# Substitutions in a minibinder against a DUF2489 domain-containing protein

The target was a DUF2489 domain-containing protein from Gammaproteobacteria.

Target sequence: MEKMSHAEYIEQLQHEAGRVAVATVAGNLDILEACWVLGPLLAQAELAPGDPDAHAIGQVCSELDGLPVGEARALWSSQALERLAPELESLKRWALQLAMPAIQSVAARFGV

Starting binder: VEEEEVEPFLRMGRRQALRLFRRLIEHGDLSPPGRRIVEEVLRRWRRRYGDDPDIEELLRMLAR

Computed backbone of the complex, before any changes:
């Protein structure tokens, strides 16, 4: 089932965003990884211009490039992860303030 | 190196992944497993895309 209409593709992006958001609210996904995954999904999901959830999550996502987030974390040595841990914790606290309400909203809008 | 270990970086896109790898290599932040993953991804791209100066430079840096 590889042939997909544009509308079906957009619906799939929204559904995946909902799934990621639900997992994050449930405590099953780290918030930085959540923002890293959600940023691109929401940017492509054809939400209304100025969507505040996409904006907040995108702000956090933009700060994560080059950091040990998600699957890329496997590349870093333990020494480098230790060195970066205070900065990652600071980013995590900031993300909880800025983006967690948006993630909760995404879960409500697109989650099941 | 297993396919599931390289797939995320192949999916990431070449330019974004090269930027990440360069940063890691230049700062000396790669773990031994991470080095093997990066080398495999770079070798696959060398075979697929031919002589890319950025890929060749990064492979050289990893060699010494």
């Amino acid at each position: 089932m590889e042939k997909m209409s544009h509308a079906e593709y957009i619906e799939q992006l929204q559904h995946e965003a909902g799934r990621v958001a639900v997992a994050t609210v449930a405590g099953n996904l780290d918030i930085l990884e959540a923002c890293w995954v959600l940023g691109p999904l929401l940017a492509q999901a054809e939400l209304a211009p100025g969507d505040p959830d996409a904006h907040a999550i995108g702000q956090v996502c933009s700060e994560l490039d080059g950091l040990p987030v998600g699957e890329a974390r496997a590349l870093w040595s333990s020494q480098a992860l230790e060195r970066l841990a205070p900065e990652l914790e600071s980013l995590k606290r900031w993300a909880l303030q800025l983006a967690m309400p948006a993630i909760q909203s995404v879960a409500a809008r697109f989650g099941v | 190196v297993e396919e599931e270990e390289v797939e995320p970086f192949l999916r990431m896109g070449r330019r974004q992944a090269l930027r990440l790898f360069r940063r890691l290599i230049e700062h000396g932040d790669l773990s031994p497993p991470g080095r093997r993953i990066v080398e495999e991804v770079l070798r696959r791209w060398r075979r697929r895309y031919g002589d890319d100066p950025d890929i060749e430079e990064l492979l050289r840096m990893l060699a010494r």

All structures here were computed rather than measured, so every effect on binding is a prediction.

## P8K, R19Q and D29Q

In the starting binder, P8 in helix 1 touched target E71, and R19 in helix 2 formed a salt bridge with target D65. Loop residue D29 met target W76, S77 and A80 and paired with R83. With all three replaced, the variant ranked far worse. It had no reliable pose, so the loss of salt bridges was only a possible cause.

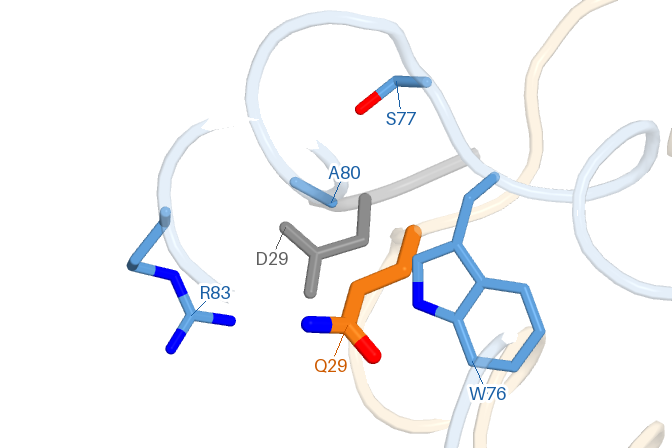
D29Q near target W76, S77, A80 and R83, with the old side chain gray, the new one orange and target residues blue. Only one of the repeated predictions is pictured each time, with dashes for its possible hydrogen bonds; the discussion ignores those that don't recur across predictions.

## F9M, L24K and D29Q

This variant combined D29Q with substitutions at F9 in helix 1, which lay against target A72 and L75, and L24 in helix 2, which met target L75 and W76. The modelled interaction became much weaker, and its geometry uncertain. Placing a charge against nonpolar groups may have contributed.

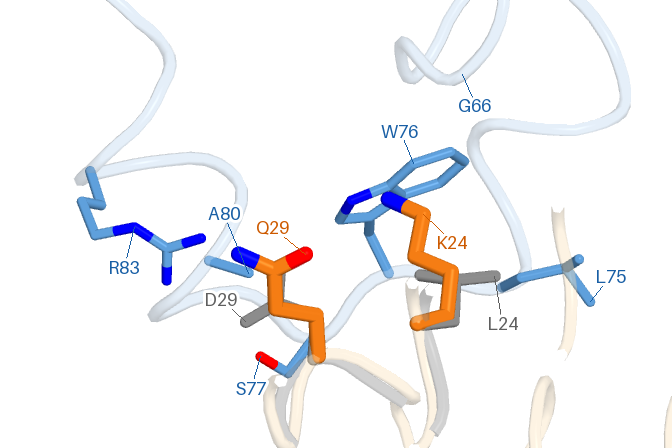
L24K and D29Q, overlaid on the earlier pose, near target L75, W76 and R83.

## F9Q, L24Y and L30A

Binder F9, L24 and loop residue L30 all touched target L75. Replacing them together ranked far worse. No dependable complex emerged, perhaps because the leucine's greasy surroundings had become more polar and less complete.

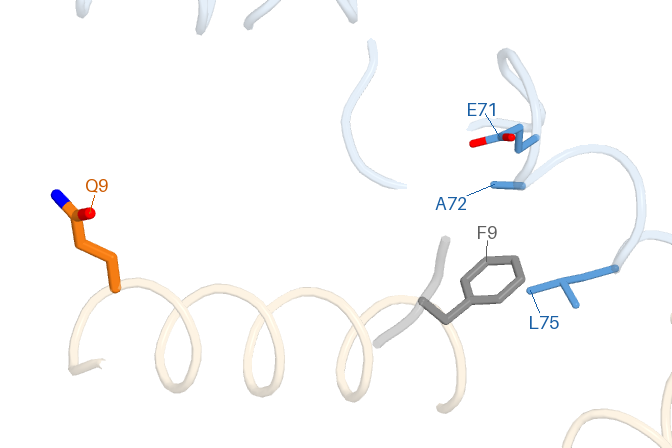
F9Q, overlaid on the earlier pose, beside target E71, A72 and L75.

## L24G, D29A and R64Q

These substitutions removed the leucine against target L75 and W76, shortened the aspartate paired with target R83, and changed a terminal residue that made no lasting contact. The variant ranked better and became the baseline.

G24 only grazed target W76, while A29 lost the salt bridge but kept its W76 contact and backbone hydrogen bond to S77. Binder L20 now reached target A72, and binder R23 lay against L67 and W76. Smaller side chains may have let helix 2 settle more snugly, although no substitution could be credited alone.

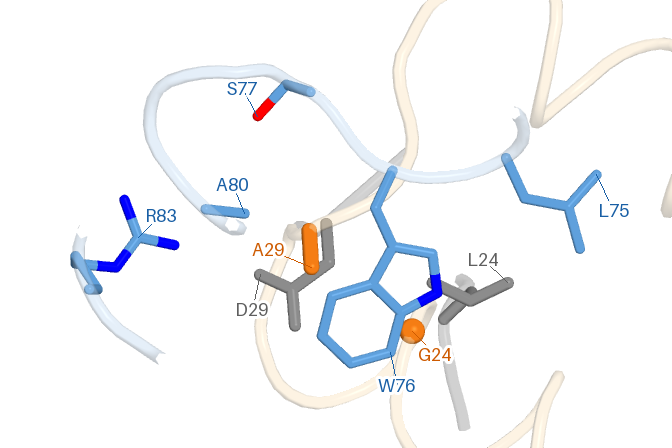
D29A and L24G near target L75, W76, S77 and R83.

## M12L, R23W and G24F

In the new baseline, M12 in helix 1 touched target W36. R23 in helix 2 hydrogen-bonded to the backbone of target G66 and rested on L67 and W76, beside binder G24. The triple substitution ranked far worse and could not be placed with confidence. Two added aromatic side chains may have crowded this face.

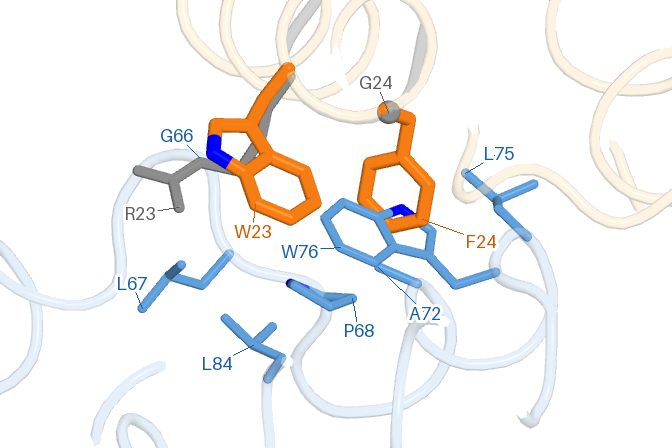
R23W and G24F, overlaid on the earlier pose, near target G66, L67 and W76.

## M12I

Here only the methionine against target W36 was changed. The modelled interaction weakened. I12 kept no stable contact, suggesting that a shorter, branched side chain could not match methionine's reach.

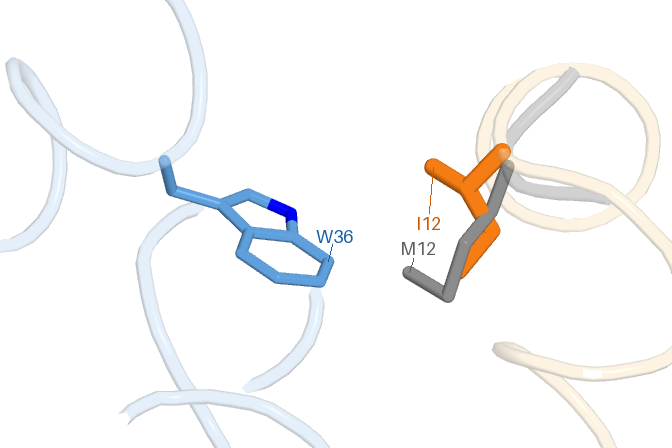
M12I beside target W36.

## L20M

Binder L20, in helix 2, sat against target G66, L67 and A72. Methionine there ranked worse. It gave up L67 and reached L75 and W76, while binder R11 lost its salt bridge to target E71 and binder R23 left L67. The longer side chain probably disturbed its neighbours' fit.

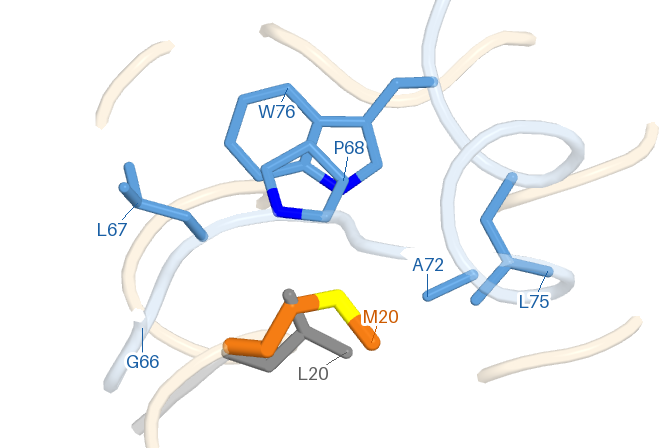
L20M among target G66, L67, A72, L75 and W76.

## M12V, L30M and S31L

Besides M12, this variant altered the loop, where L30 touched target L75 and S31 hydrogen-bonded to that residue's backbone and met S77. The modelled interaction was far weaker, with no trustworthy pose. Leucine cannot replace serine's side-chain hydrogen bond, and valine may have shared isoleucine's limited reach at position 12.

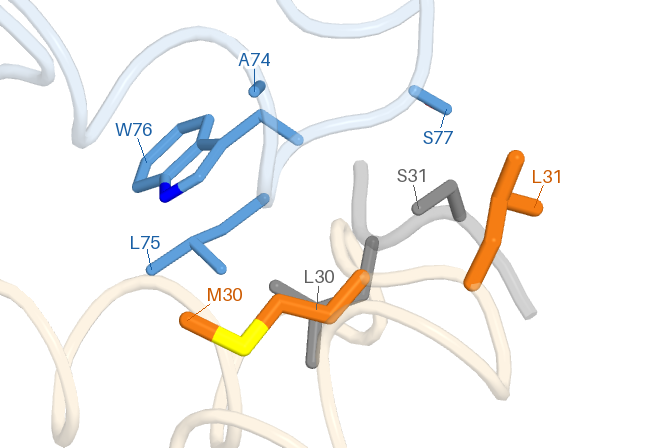
S31L and L30M near target A74, L75, W76 and S77.

## P8F, F21A and I37V

Binder P8 touched target E71, while F21 in helix 2 and I37 in helix 3 bordered target L75. This combination ranked far worse. F8 added contact with A72 and V37 still met L75, but A21 fell out of contact and the R11 bridge to target E71 disappeared. Removing the F21 ring may have loosened the helices around L75.

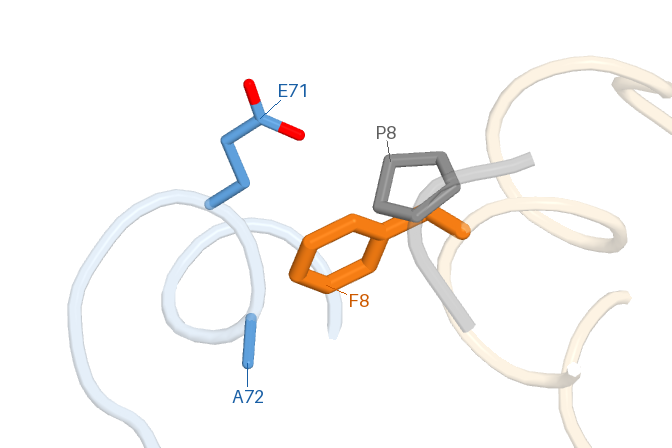
P8F beside target E71 and A72.

## F21H

The phenylalanine against target L75 was next replaced alone. The result ranked worse than the baseline. H21 scarcely reached L75, and binder R11, L20 and R23 lost contact with target E71, A72 and L67, respectively. A smaller, polar ring apparently suited this nonpolar site less well.

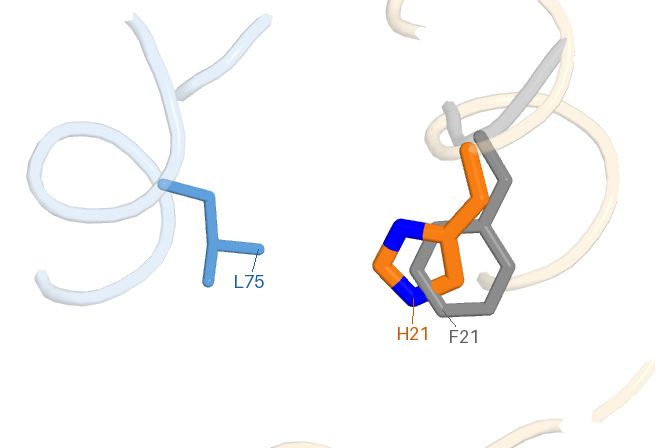
F21H beside target L75.

## Q16L, R23F and G34S

Binder Q16 in helix 2 brushed target W36 and D65, G34 in helix 3 lay just within reach of target L75, and R23 bonded to the target's G66 backbone. Changing all three greatly weakened the modelled interaction and left the pose unresolved. Phenylalanine could not supply arginine's hydrogen bond, one plausible contribution.

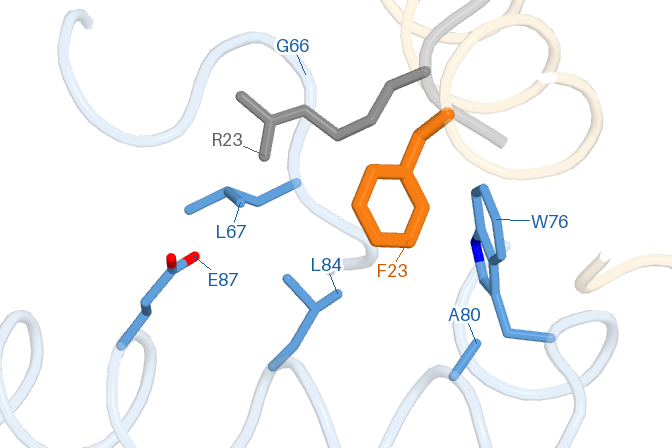
R23F near target G66, L67, W76 and E87.

## F9I, L20Y and L30I

Binder F9 and L30 flanked target L75, and L20 met target G66, L67 and A72. Although the replacements were largely hydrophobic, the variant ranked far worse. With no convincing pose, altered side-chain shape was only a tentative explanation.

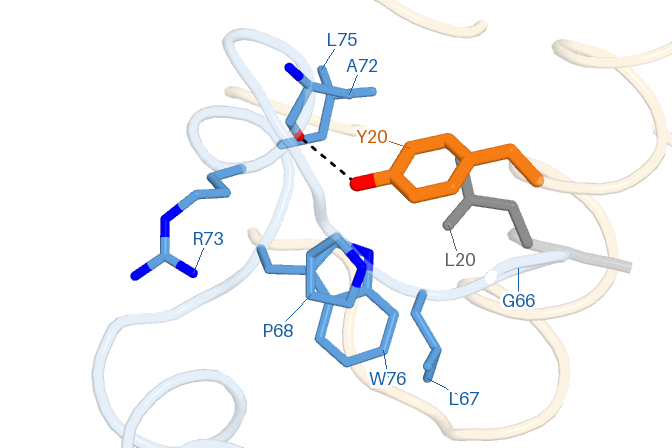
L20Y near target G66, L67, A72 and W76.

## E2T, F9Y and S31N

Binder E2, near the amino terminus, had no regular target contact. F9 touched target A72 and L75, and S31 bonded to the L75 backbone. The ranking was essentially unchanged, and the baseline was retained.

Y9 preserved phenylalanine's contacts. N31 kept the main-chain bond to target L75 and added hydrogen bonds to the A74 and W76 backbone, while binder F21 and V38 lost touch with L75. Gains and losses may have cancelled.

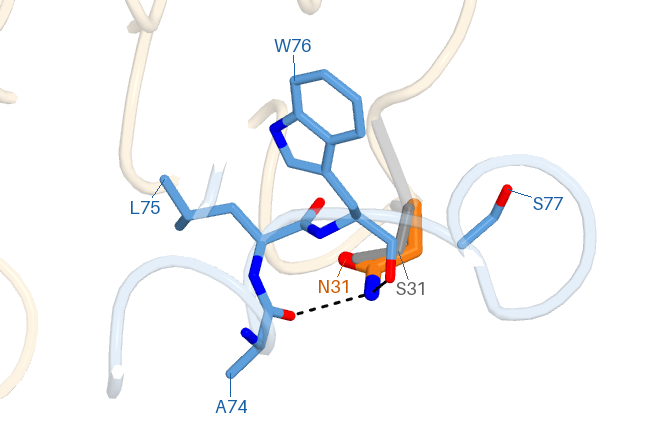
S31N near target A74, L75, W76 and S77.

## R19E, F21G and G34W

Binder R19 paired with target D65, F21 rested on target L75, and G34 lay near that leucine. The modelled interaction became much weaker. W34 reached L75, but the binder shifted, and positions 8, 9, 19 and 21 lost their contacts. Repulsion between E19 and target D65, or the relocated bulk, could have driven the movement.

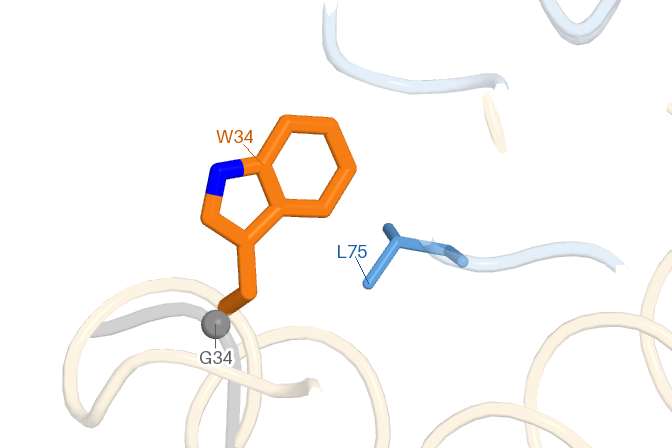
G34W beside target L75, with the old binder overlaid on the new pose.

## F9T, L20N and V38R

Polar residues replaced F9 and L20, which both touched target A72, and V38 in helix 3, which touched target L75. This variant ranked far worse and lacked a credible pose. Burying polar groups against this nonpolar patch was probably costly.

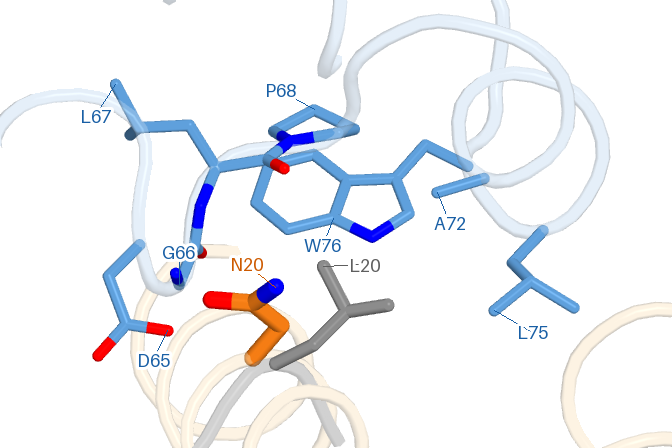
L20N, overlaid on the earlier pose, near target G66, L67 and A72.

## R19K, F21M and L30F

These substitutions conserved the charge facing target D65 and the hydrophobic character of two residues against target L75. The variant ranked far worse. K19 retained the salt bridge and F30 met L75 and W76, but binder M21 and V38 lost L75, and L20 lost target A72. Similar chemistry apparently did not ensure a similar fit.

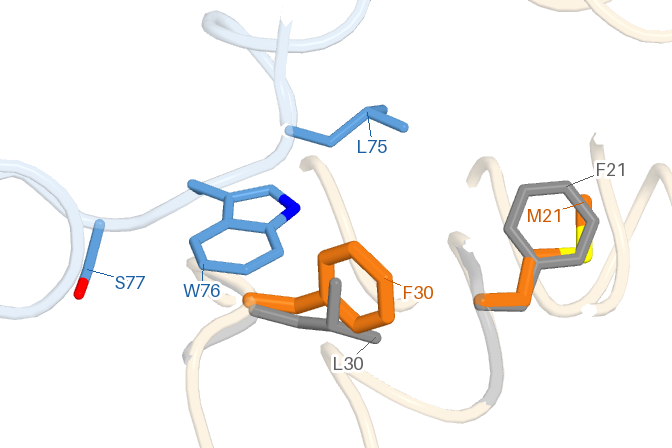
L30F and F21M near target L75, W76 and S77.

## R19H, G24V and A29F

Binder R19 bridged to target D65, while the small G24 and A29 bordered target W76. Substituting all three made the modelled interaction far weaker. H19 offered only a hydrogen bond in place of the bridge, V24 pressed on W76, and F29 reached target A80 and R83. Binder R23 lost target L67 and W76, possibly displaced by the added bulk.

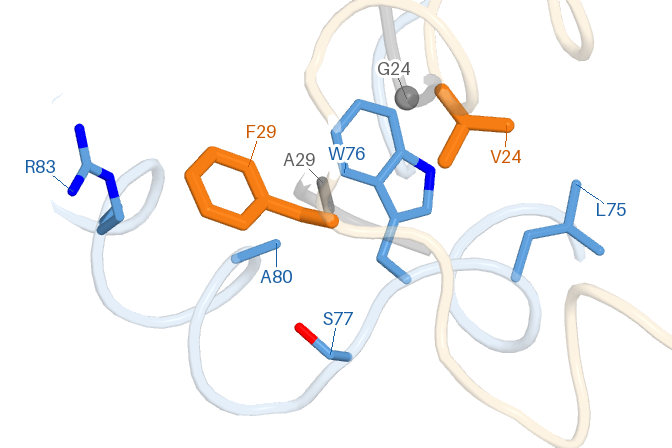
A29F and G24V near target W76, S77, A80 and R83.

## P8Y, L20M and G24F

This variant enlarged P8, against target E71, and G24, at the edge of target W76, and repeated L20M. It ranked far below the baseline. F24 spread across target G66, L67, P68, A72, L75 and W76, but M20 kept only A72. Binder R23 lost L67 and W76, the R11 bridge broke, and binder E5 approached the like-charged target E71. The ring seemingly gained contacts at its neighbours' expense.

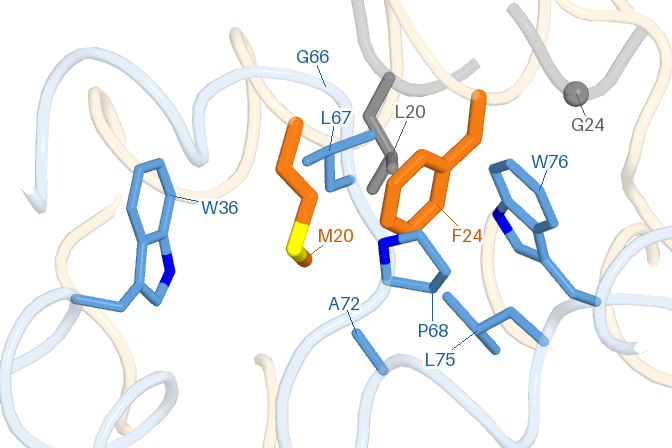
G24F and L20M near target G66, L67, A72, L75 and W76.

## Q16R

Binder Q16, in helix 2, made only glancing contact with target W36 and D65. With arginine there, the modelled interaction grew stronger, and this substitution was kept. R16 lay against target W36 and P40 and hydrogen-bonded to the W36 backbone. Its length probably allowed both nonpolar packing and a polar contact that glutamine had not achieved.

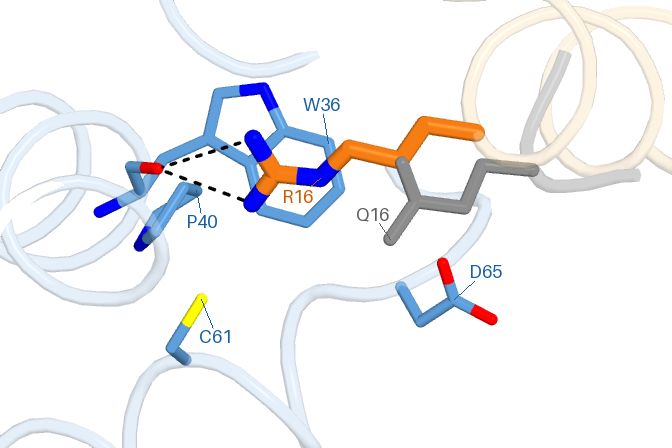
Q16R near target W36, P40, C61 and D65.

## What the predictions favor

The best design carried Q16R, L24G, D29A and R64Q, ranked far better than the start, and had a confidently predicted interface.

Final binder: VEEEEVEPFLRMGRRRALRLFRRGIEHGALSPPGRRIVEEVLRRWRRRYGDDPDIEELLRMLAQ

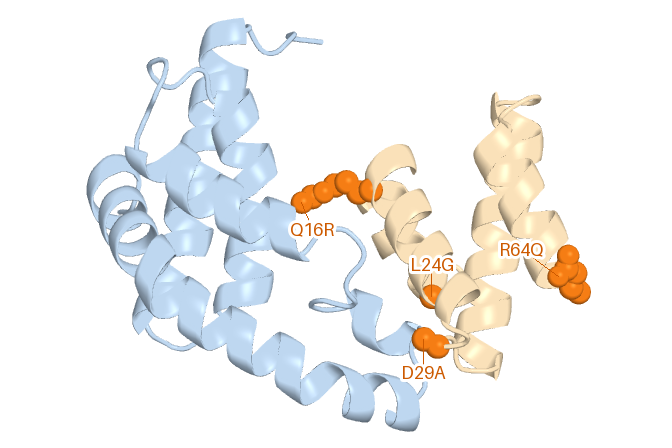
The final complex, with the target pale blue, the binder pale orange and side chains differing from the start as orange spheres.

The predictions favored a nonpolar enclosure for target L75, built from binder F9, F21, L30, I37 and V38, with L20 against target A72 and W76. Single substitutions supported leucine at 20, phenylalanine at 21 and methionine at 12. Tyrosine at 9 and asparagine at 31 were tolerated together.

Around this patch, the favored design used binder A29 and S31 to hydrogen-bond with the backbone of target S77 and L75. Arginines supplied reach and charge: binder R11 paired with target E71, R19 with D65 and, in the final complex, R23 with E87, while R16 engaged W36 and P40.

The models argued against polar replacements in the nonpolar patch, loss of positive charge at 19 or 23, and bulk at 24 or 29 beside target W76, although most of that evidence came from combined substitutions. Added contacts were not enough when neighbouring residues lost their fit.